# Tuning a nanobody against ribosomal protein eS24

How do you grip a surface where exposed leucines sit among charged side chains? Covering the leucines releases water, but burying a nearby charge without a partner costs energy. That is the problem at this site on small ribosomal subunit protein eS24 from Methanomicrobiales. Every structure and outcome here is computed, and nothing is measured.

Target sequence: MDFEITRDVRNELLKRRELEFTLTFDGATPSRKSIQEKLAALQNKDENLLVLDLERTRFGKMELFGRARIYDDEETKKSTEREYLLKRGEPKAESEA

Starting nanobody: QVQLVESGGGLVQAGGSLRLSCAASGRTLSTYSMGWFRQAPGKEREFVAVVFRKFDRTDYAHSVKGRFTISRDNAKNTVYLQMNSLKPEDTAVYYCAVDLGLDLDESEFYWGQGTQVTVSS

Co-folded model of the target and the binder:
Amino acid sequence: MDFEITRDVRNELLKRRELEFTLTFDGATPSRKSIQEKLAALQNKDENLLVLDLERTRFGKMELFGRARIYDDEETKKSTEREYLLKRGEPKAESEA
Amino acid sequence: QVQLVESGGGLVQAGGSLRLSCAASGRTLSTYSMGWFRQAPGKEREFVAVVFRKFDRTDYAHSVKGRFTISRDNAKNTVYLQMNSLKPEDTAVYYCAVDLGLDLDESEFYWGQGTQVTVSS
Repeated sequence: MDFEITRDVRNELLKRRELEFTLTFDGATPSRKSIQEKLAALQNKDENLLVLDLERTRFGKMELFGRARIYDDEETKKSTEREYLLKRGEPKAESEA
Repeated sequence: QVQLVESGGGLVQAGGSLRLSCAASGRTLSTYSMGWFRQAPGKEREFVAVVFRKFDRTDYAHSVKGRFTISRDNAKNTVYLQMNSLKPEDTAVYYCAVDLGLDLDESEFYWGQGTQVTVSS
């Protein structure tokens, strides 16, 4: 999978970098975890500091659009990000018999 | 539209205190991170303090930690900066800021007009 960073700016109020990117891939759509791990590695950052937000895949193209936010530290991430984005990618336990 | 209006600036002797206020209008800002920046003559604008959207967690620039305290009053849609033990190097125009970027949107920064703080020796 290949990343193209289309926006990379520093947010000094929120102590984070804000990235926009396109991702091209071969075969099956990569998992959210795989994308997060690879992007964090390419940015030389701990994946725990990165929050990933992916947009839809275009029909007929092996291409995704996404946003990522890379925080200076985990406390800042937890104090800023919306709860559902912090929990994305993990199965939620529901009330099941 | 969001408007931010700072007040409480002025002239104060070194060692003194001031309390800045930033009143927001046009939108309730209780669920957003808000903060203060300052710009001294001939310098770039620098971060001073932030109160984050969750847990009322705060953070400060190293140069003001222990002397400045940010707080907010959600009922008044207002954020405050208590500045104690002021030094001449704290002289600057102080700006209130909020980031309204929500749910995958680009950051939407709003700045106030600024309020002058001058600390005499």

Numbering runs sequentially along each chain, without an antibody scheme. Changes are always made to the working design, meaning the best nanobody so far.

## G35A, R53L, D103G

Binder Gly35 grazes target Leu13. Arg53 in CDR2 lies against target Thr80 and hydrogen-bonds to its backbone, while Asp103 in CDR3 forms a salt bridge with target Arg82. Computationally, this design binds far less well than the start and has no reliable pose. Losing the polar contacts may outweigh relieving the repulsion between binder Arg53 and target Arg82.

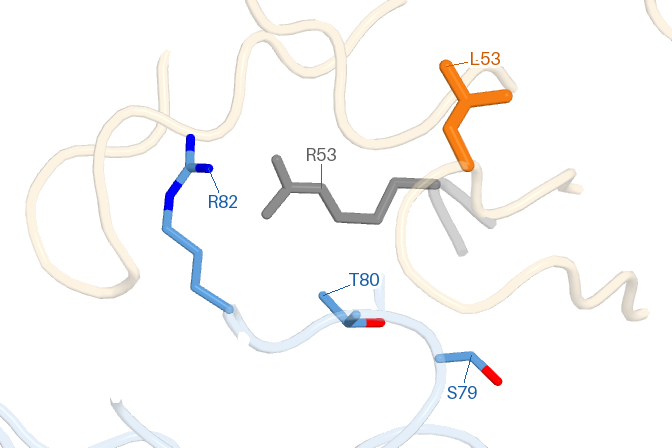
R53L overlaid on the earlier pose, with the old side chain gray, the new one orange, and target Ser79, Thr80 and Arg82 blue. Each close-up shows one of several predicted models, with close polar atoms joined by dashes; the text follows the consensus of the predictions, so the two can differ.

## S33Q, R57I

Ser33 in CDR1 brushes target Leu13 and Leu14. Arg57 in CDR2 rests on target Glu75 and Ser79 and hydrogen-bonds to Thr76. The call: predicted binding is sharply down, with no convincing placement. Isoleucine cannot make that hydrogen bond, and glutamine may crowd the leucines.

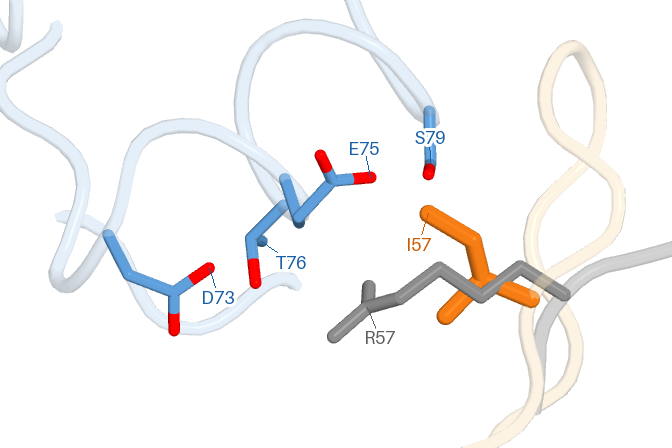
R57I overlaid on the earlier pose beside target Glu75, Thr76 and Ser79.

## F52H, R53K, L102I

Binder Phe52 sits against Thr76 and Ser79 of a target helix, Arg53 holds target Thr80, and Leu102 leans on target Arg82. Modelled binding worsens greatly, and the pose is uncertain. These changes look mild, so exact side-chain shape may matter here.

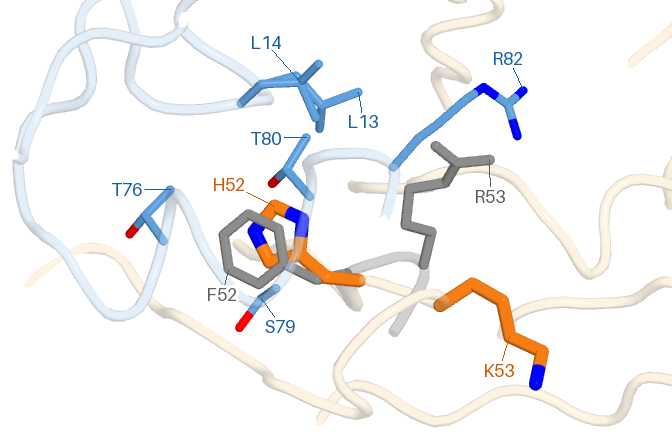
F52H and R53K overlaid on the earlier pose near target Thr76, Ser79 and Thr80.

## D59E, D103P

Binder Asp59 just reaches target Lys15, and Asp103 pairs with target Arg82. Computationally, this design binds comparably to the working design, which stays in place. Pro103 meets target Leu85, while Glu59 approaches the like-charged target Asp73. The salt bridge appears replaceable, perhaps offset by nonpolar contact.

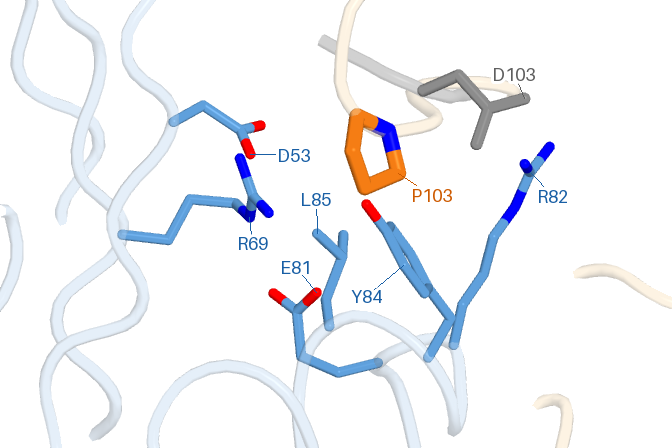
D103P with target Arg82, Tyr84 and Leu85.

## S33A, L102P, E106Y

Binder Ser33 borders the target leucines, Leu102 touches target Arg82, and Glu106 has no consistent partner. Predicted binding is far down, and no dependable pose emerges. Proline may distort CDR3, though its effect cannot be separated from the others.

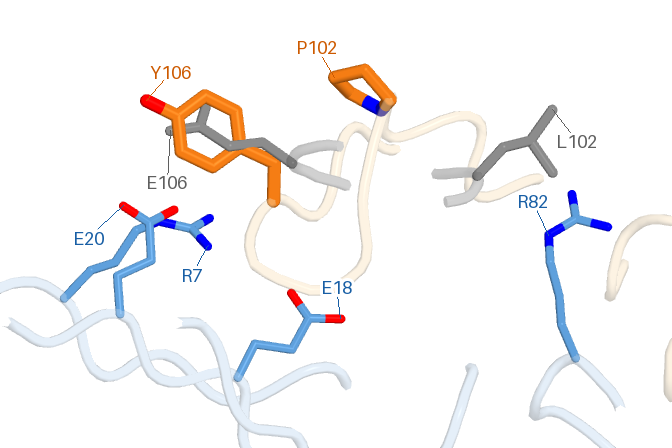
L102P and E106Y overlaid on the earlier pose with target Arg7, Glu18, Glu20 and Arg82.

## R57Q, L104I

Binder Arg57 spans target Glu75, Thr76 and Ser79, whereas Leu104 makes no lasting contact. Modelled binding worsens severely, leaving the placement unresolved. Glutamine can hydrogen-bond, but it may lack the reach or charge that suits this acidic end of the helix.

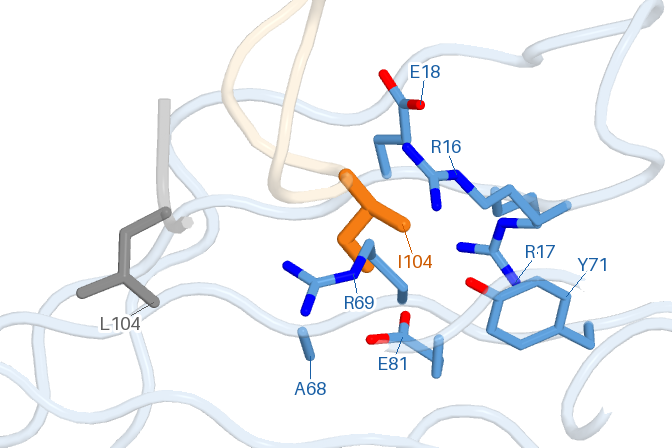
L104I overlaid on the earlier pose near target Arg16, Glu18 and Arg69.

## F52Y, D99R, D105S

Binder Phe52 lies on the target helix. Asp99 hydrogen-bonds to target Asn11 and touches Leu14, close to Glu18, while binder Asp105 skims target Arg67. The computed result is much less favorable than the working design, with no trustworthy pose. Arginine could complement target Glu18 in charge, but may be too bulky to fit.

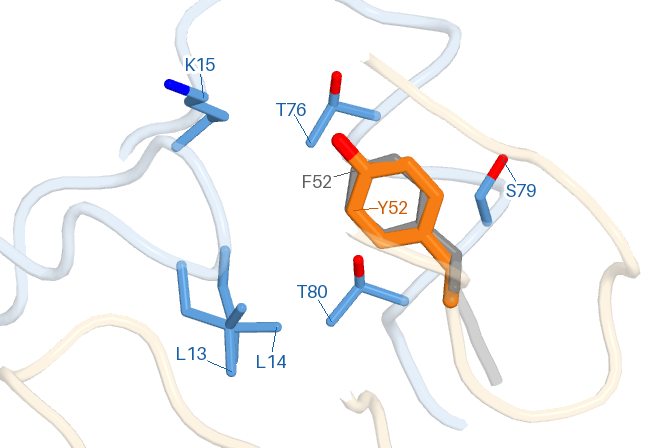
F52Y overlaid on the earlier pose among target Leu14, Thr76 and Ser79.

## D56G, A97K

Binder Asp56 has no regular partner, and Ala97, at the base of CDR3, grazes target Leu13. The call: predicted binding is up, and this becomes the working design.

Lys97 and framework Phe47 now press against target Leu13, although binder Phe109 leaves it and Arg57 leaves target Ser79. Lysine's long hydrocarbon stem plausibly covers the leucine better than a methyl group does. Glycine may also ease the CDR2 turn, so neither change gets sole credit.

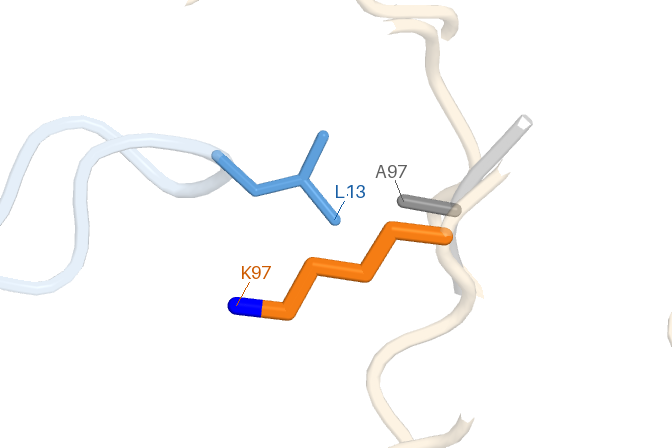
A97K beside target Leu13.

## V50I, S107E

Binder Val50 contacts target Leu13, and Ser107 now lightly touches target Arg7. Modelled binding worsens. Ile50 keeps the leucine contact, but binder Phe47 loses it. Glu107 sits near target Glu18, and binder Asp105 near target Glu55, so both crowding and repulsion between acids could contribute.

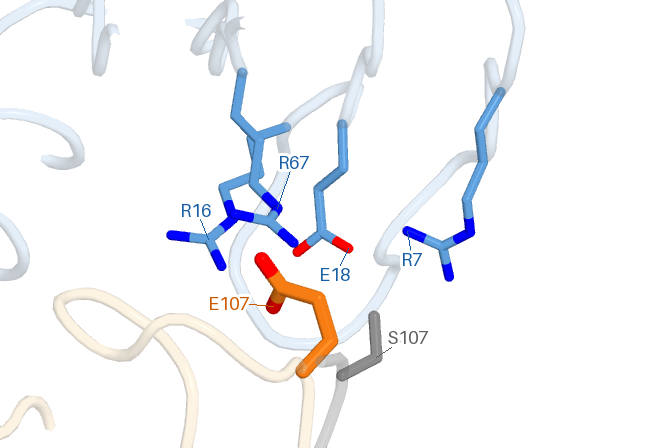
S107E with target Arg7, Arg16, Glu18 and Arg67.

## F52W, R57Y, L104G

In the working design, Phe52 touches target Leu14, Thr76 and Ser79, Arg57 holds target Glu75 and Thr76, and Leu104 meets target Asp53. Computationally, this design compares very unfavorably and finds no clear pose. Two bulky new rings may not fit along the helix, and glycine may loosen CDR3.

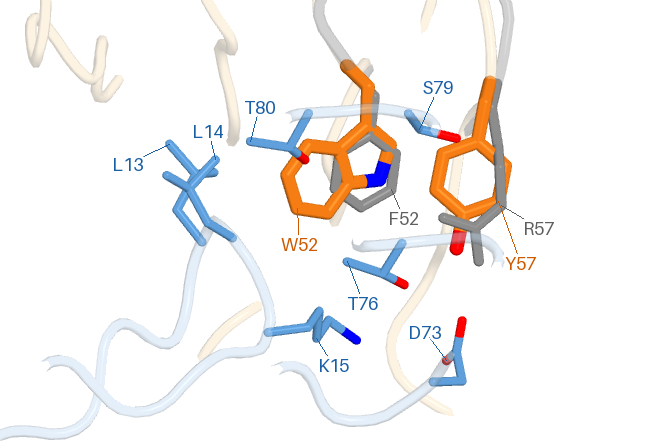
F52W and R57Y overlaid on the earlier pose near target Leu14, Asp73, Thr76 and Ser79.

## S33D, K54R

Binder Ser33 adjoins the target leucines, and Lys54 hydrogen-bonds to the backbone of target Lys78, Ser79 and Glu81. Predicted binding is steeply down, without a reliable placement. Aspartate is probably costly beside leucines, and arginine's flat tip may not fit the helix end as lysine's compact amine does.

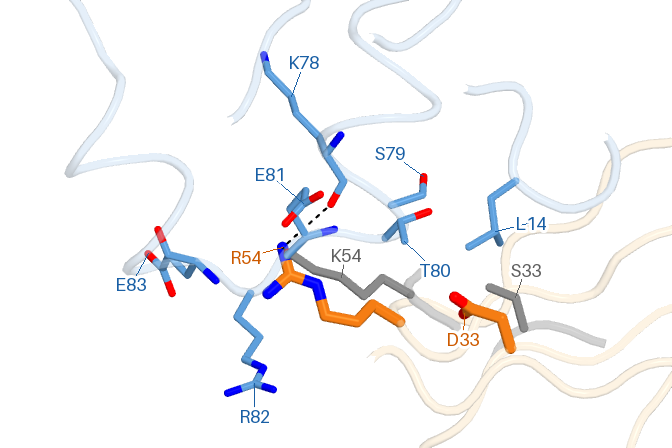
K54R and S33D with target Leu14, Lys78, Ser79 and Glu81.

## S33V, R53N

Binder Ser33 skims target Leu13 and Leu14, and Arg53 bonds to the backbone of target Thr80. Modelled binding worsens greatly.

Val33 does settle against both leucines, but Asn53 only brushes target Ser79. Binder Lys54 loses its main-chain hydrogen bond to that serine, and Phe47 comes off target Leu13. The added nonpolar contact seems too little to pay for a loosened CDR2.

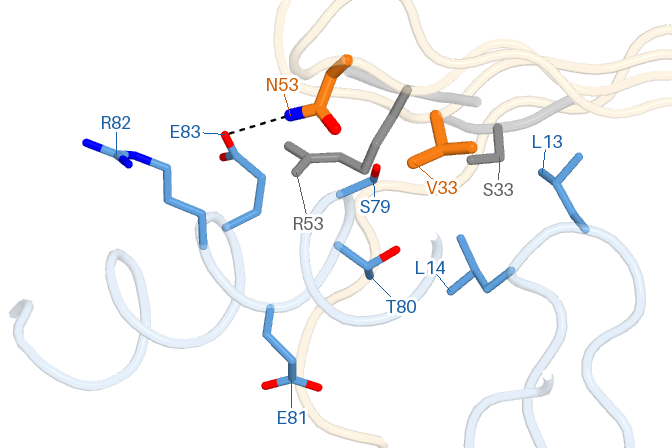
R53N and S33V with target Leu13, Leu14, Ser79 and Thr80.

## S33D, G56D

This design puts an acid in place of Ser33, beside the target leucines, and returns Gly56, which has no steady partner, to aspartate. Computationally, it binds far less well than the working design, and its pose is unclear. A buried charge, a strained turn or both could be responsible.

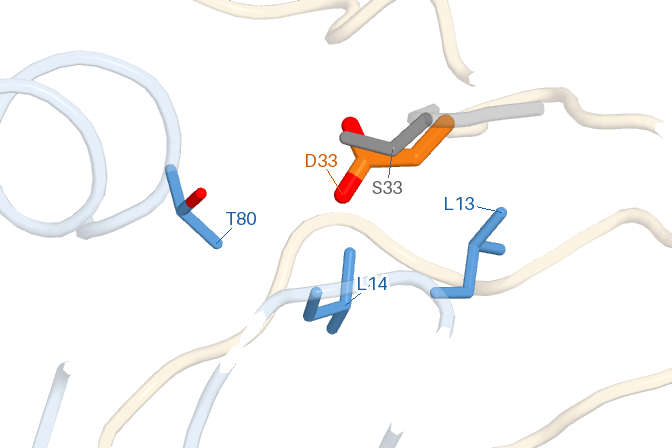
S33D overlaid on the earlier pose near target Leu13, Leu14 and Thr80.

## F55S, R57S

Binder Phe55 covers target Ser79, and Arg57 engages target Glu75 and Thr76. The call: predicted binding is far down, with no credible pose. Two serines probably leave too little surface against the helix.

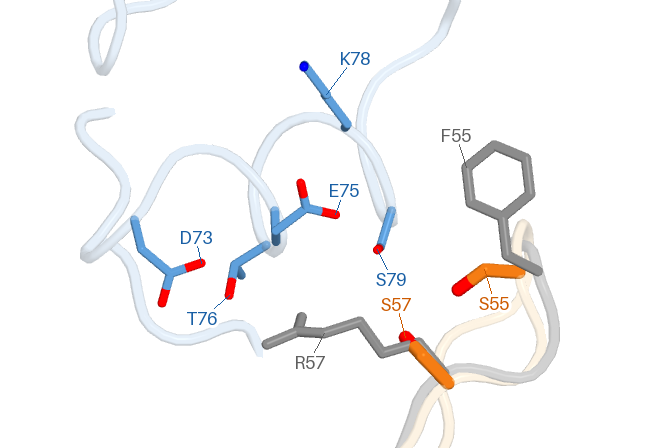
R57S and F55S overlaid on the earlier pose beside target Glu75, Thr76 and Ser79.

## D99S, D103T, F109N

Binder Asp99 contacts target Asn11 and Leu14 but lies near the acidic Glu18. Binder Asp103 pairs with target Arg82, and Phe109 no longer has a consistent contact. Modelled binding improves, and all three changes join the working design.

The new side chains touch little: Ser99 grazes the target leucines, Thr103 grazes target Arg16 and Arg69, and Asn109 has no steady partner. However, binder Leu102 gains a backbone hydrogen bond to target Arg69 and nestles against Glu81 and Arg82. Meanwhile, binder Phe55 leaves target Ser79 and Leu104 leaves target Asp53. Removing the acids may relieve repulsion and let CDR3 settle better.

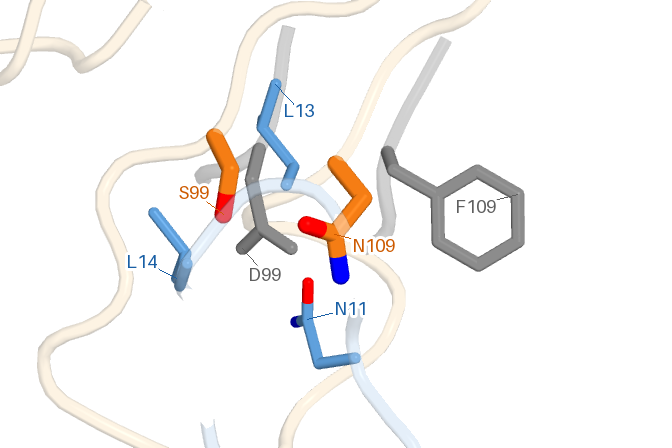
D99S and F109N with target Asn11, Leu13 and Leu14.

## F52Y, S99T, L102Q

Binder Phe52 bridges target Leu14 and the helix, Ser99 skims the target leucines, and Leu102 engages target Arg69, Glu81 and Arg82. Computationally, this design binds less well than the working design.

Tyr52 and Gln102 keep those contacts, and Gln102 adds hydrogen bonds to the backbone of target Thr80 and Arg82. Thr99 rests on target Leu14, and binder Phe55 regains target Ser79. The contacts do not explain the decline, though burying polar groups may cost more than it returns.

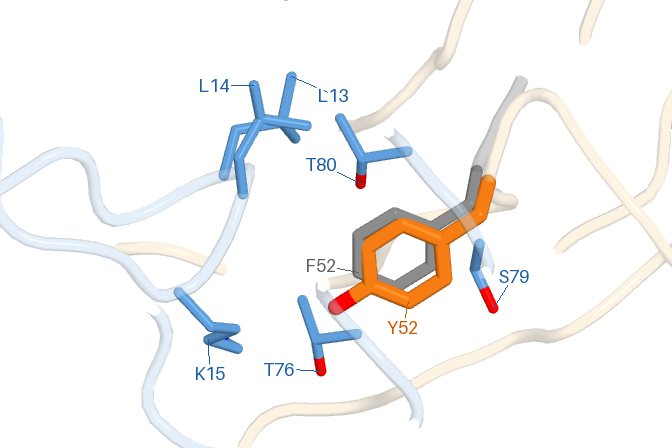
F52Y among target Leu14, Thr76 and Ser79.

## The resulting nanobody: D56G, A97K, D99S, D103T, F109N

The best design overall: QVQLVESGGGLVQAGGSLRLSCAASGRTLSTYSMGWFRQAPGKEREFVAVVFRKFGRTDYAHSVKGRFTISRDNAKNTVYLQMNSLKPEDTAVYYCKVSLGLTLDESENYWGQGTQVTVSS

It is predicted to bind far better than the start, with moderate confidence in the modelled interface.

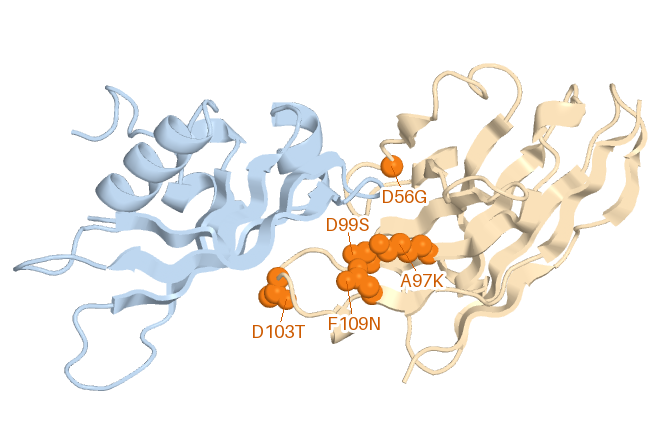
The whole final complex, with the target pale blue, the binder pale orange and side chains that differ from the start as orange spheres.

## What this target wants from a binder

Because every design combines changes, preferences at single positions are inferences. The predictions favor hydrocarbon around target Leu13, supplied by binder Phe37, Phe47, Val50 and probably the stem of Lys97.

Along the target helix, they favor binder Phe52 for its plain aromatic ring, and Arg53, Lys54 and Arg57 as long, positive hydrogen-bond donors. Every design that alters one of these fares worse, even with a similar side chain.

In CDR3, the predictions favor small, neutral residues at 99 and 103. With these, the backbone of binder Gly101 bonds to target Arg16, and that of Leu102 to target Arg69. Binder Leu102 also covers target Glu81 and Arg82, while Leu104 lies across target Glu18, Arg67 and Arg69.

The predictions argue against replacing binder Ser33 or Leu102, placing acids near target Glu18, and trading the CDR2 hydrogen bonds for extra nonpolar contact.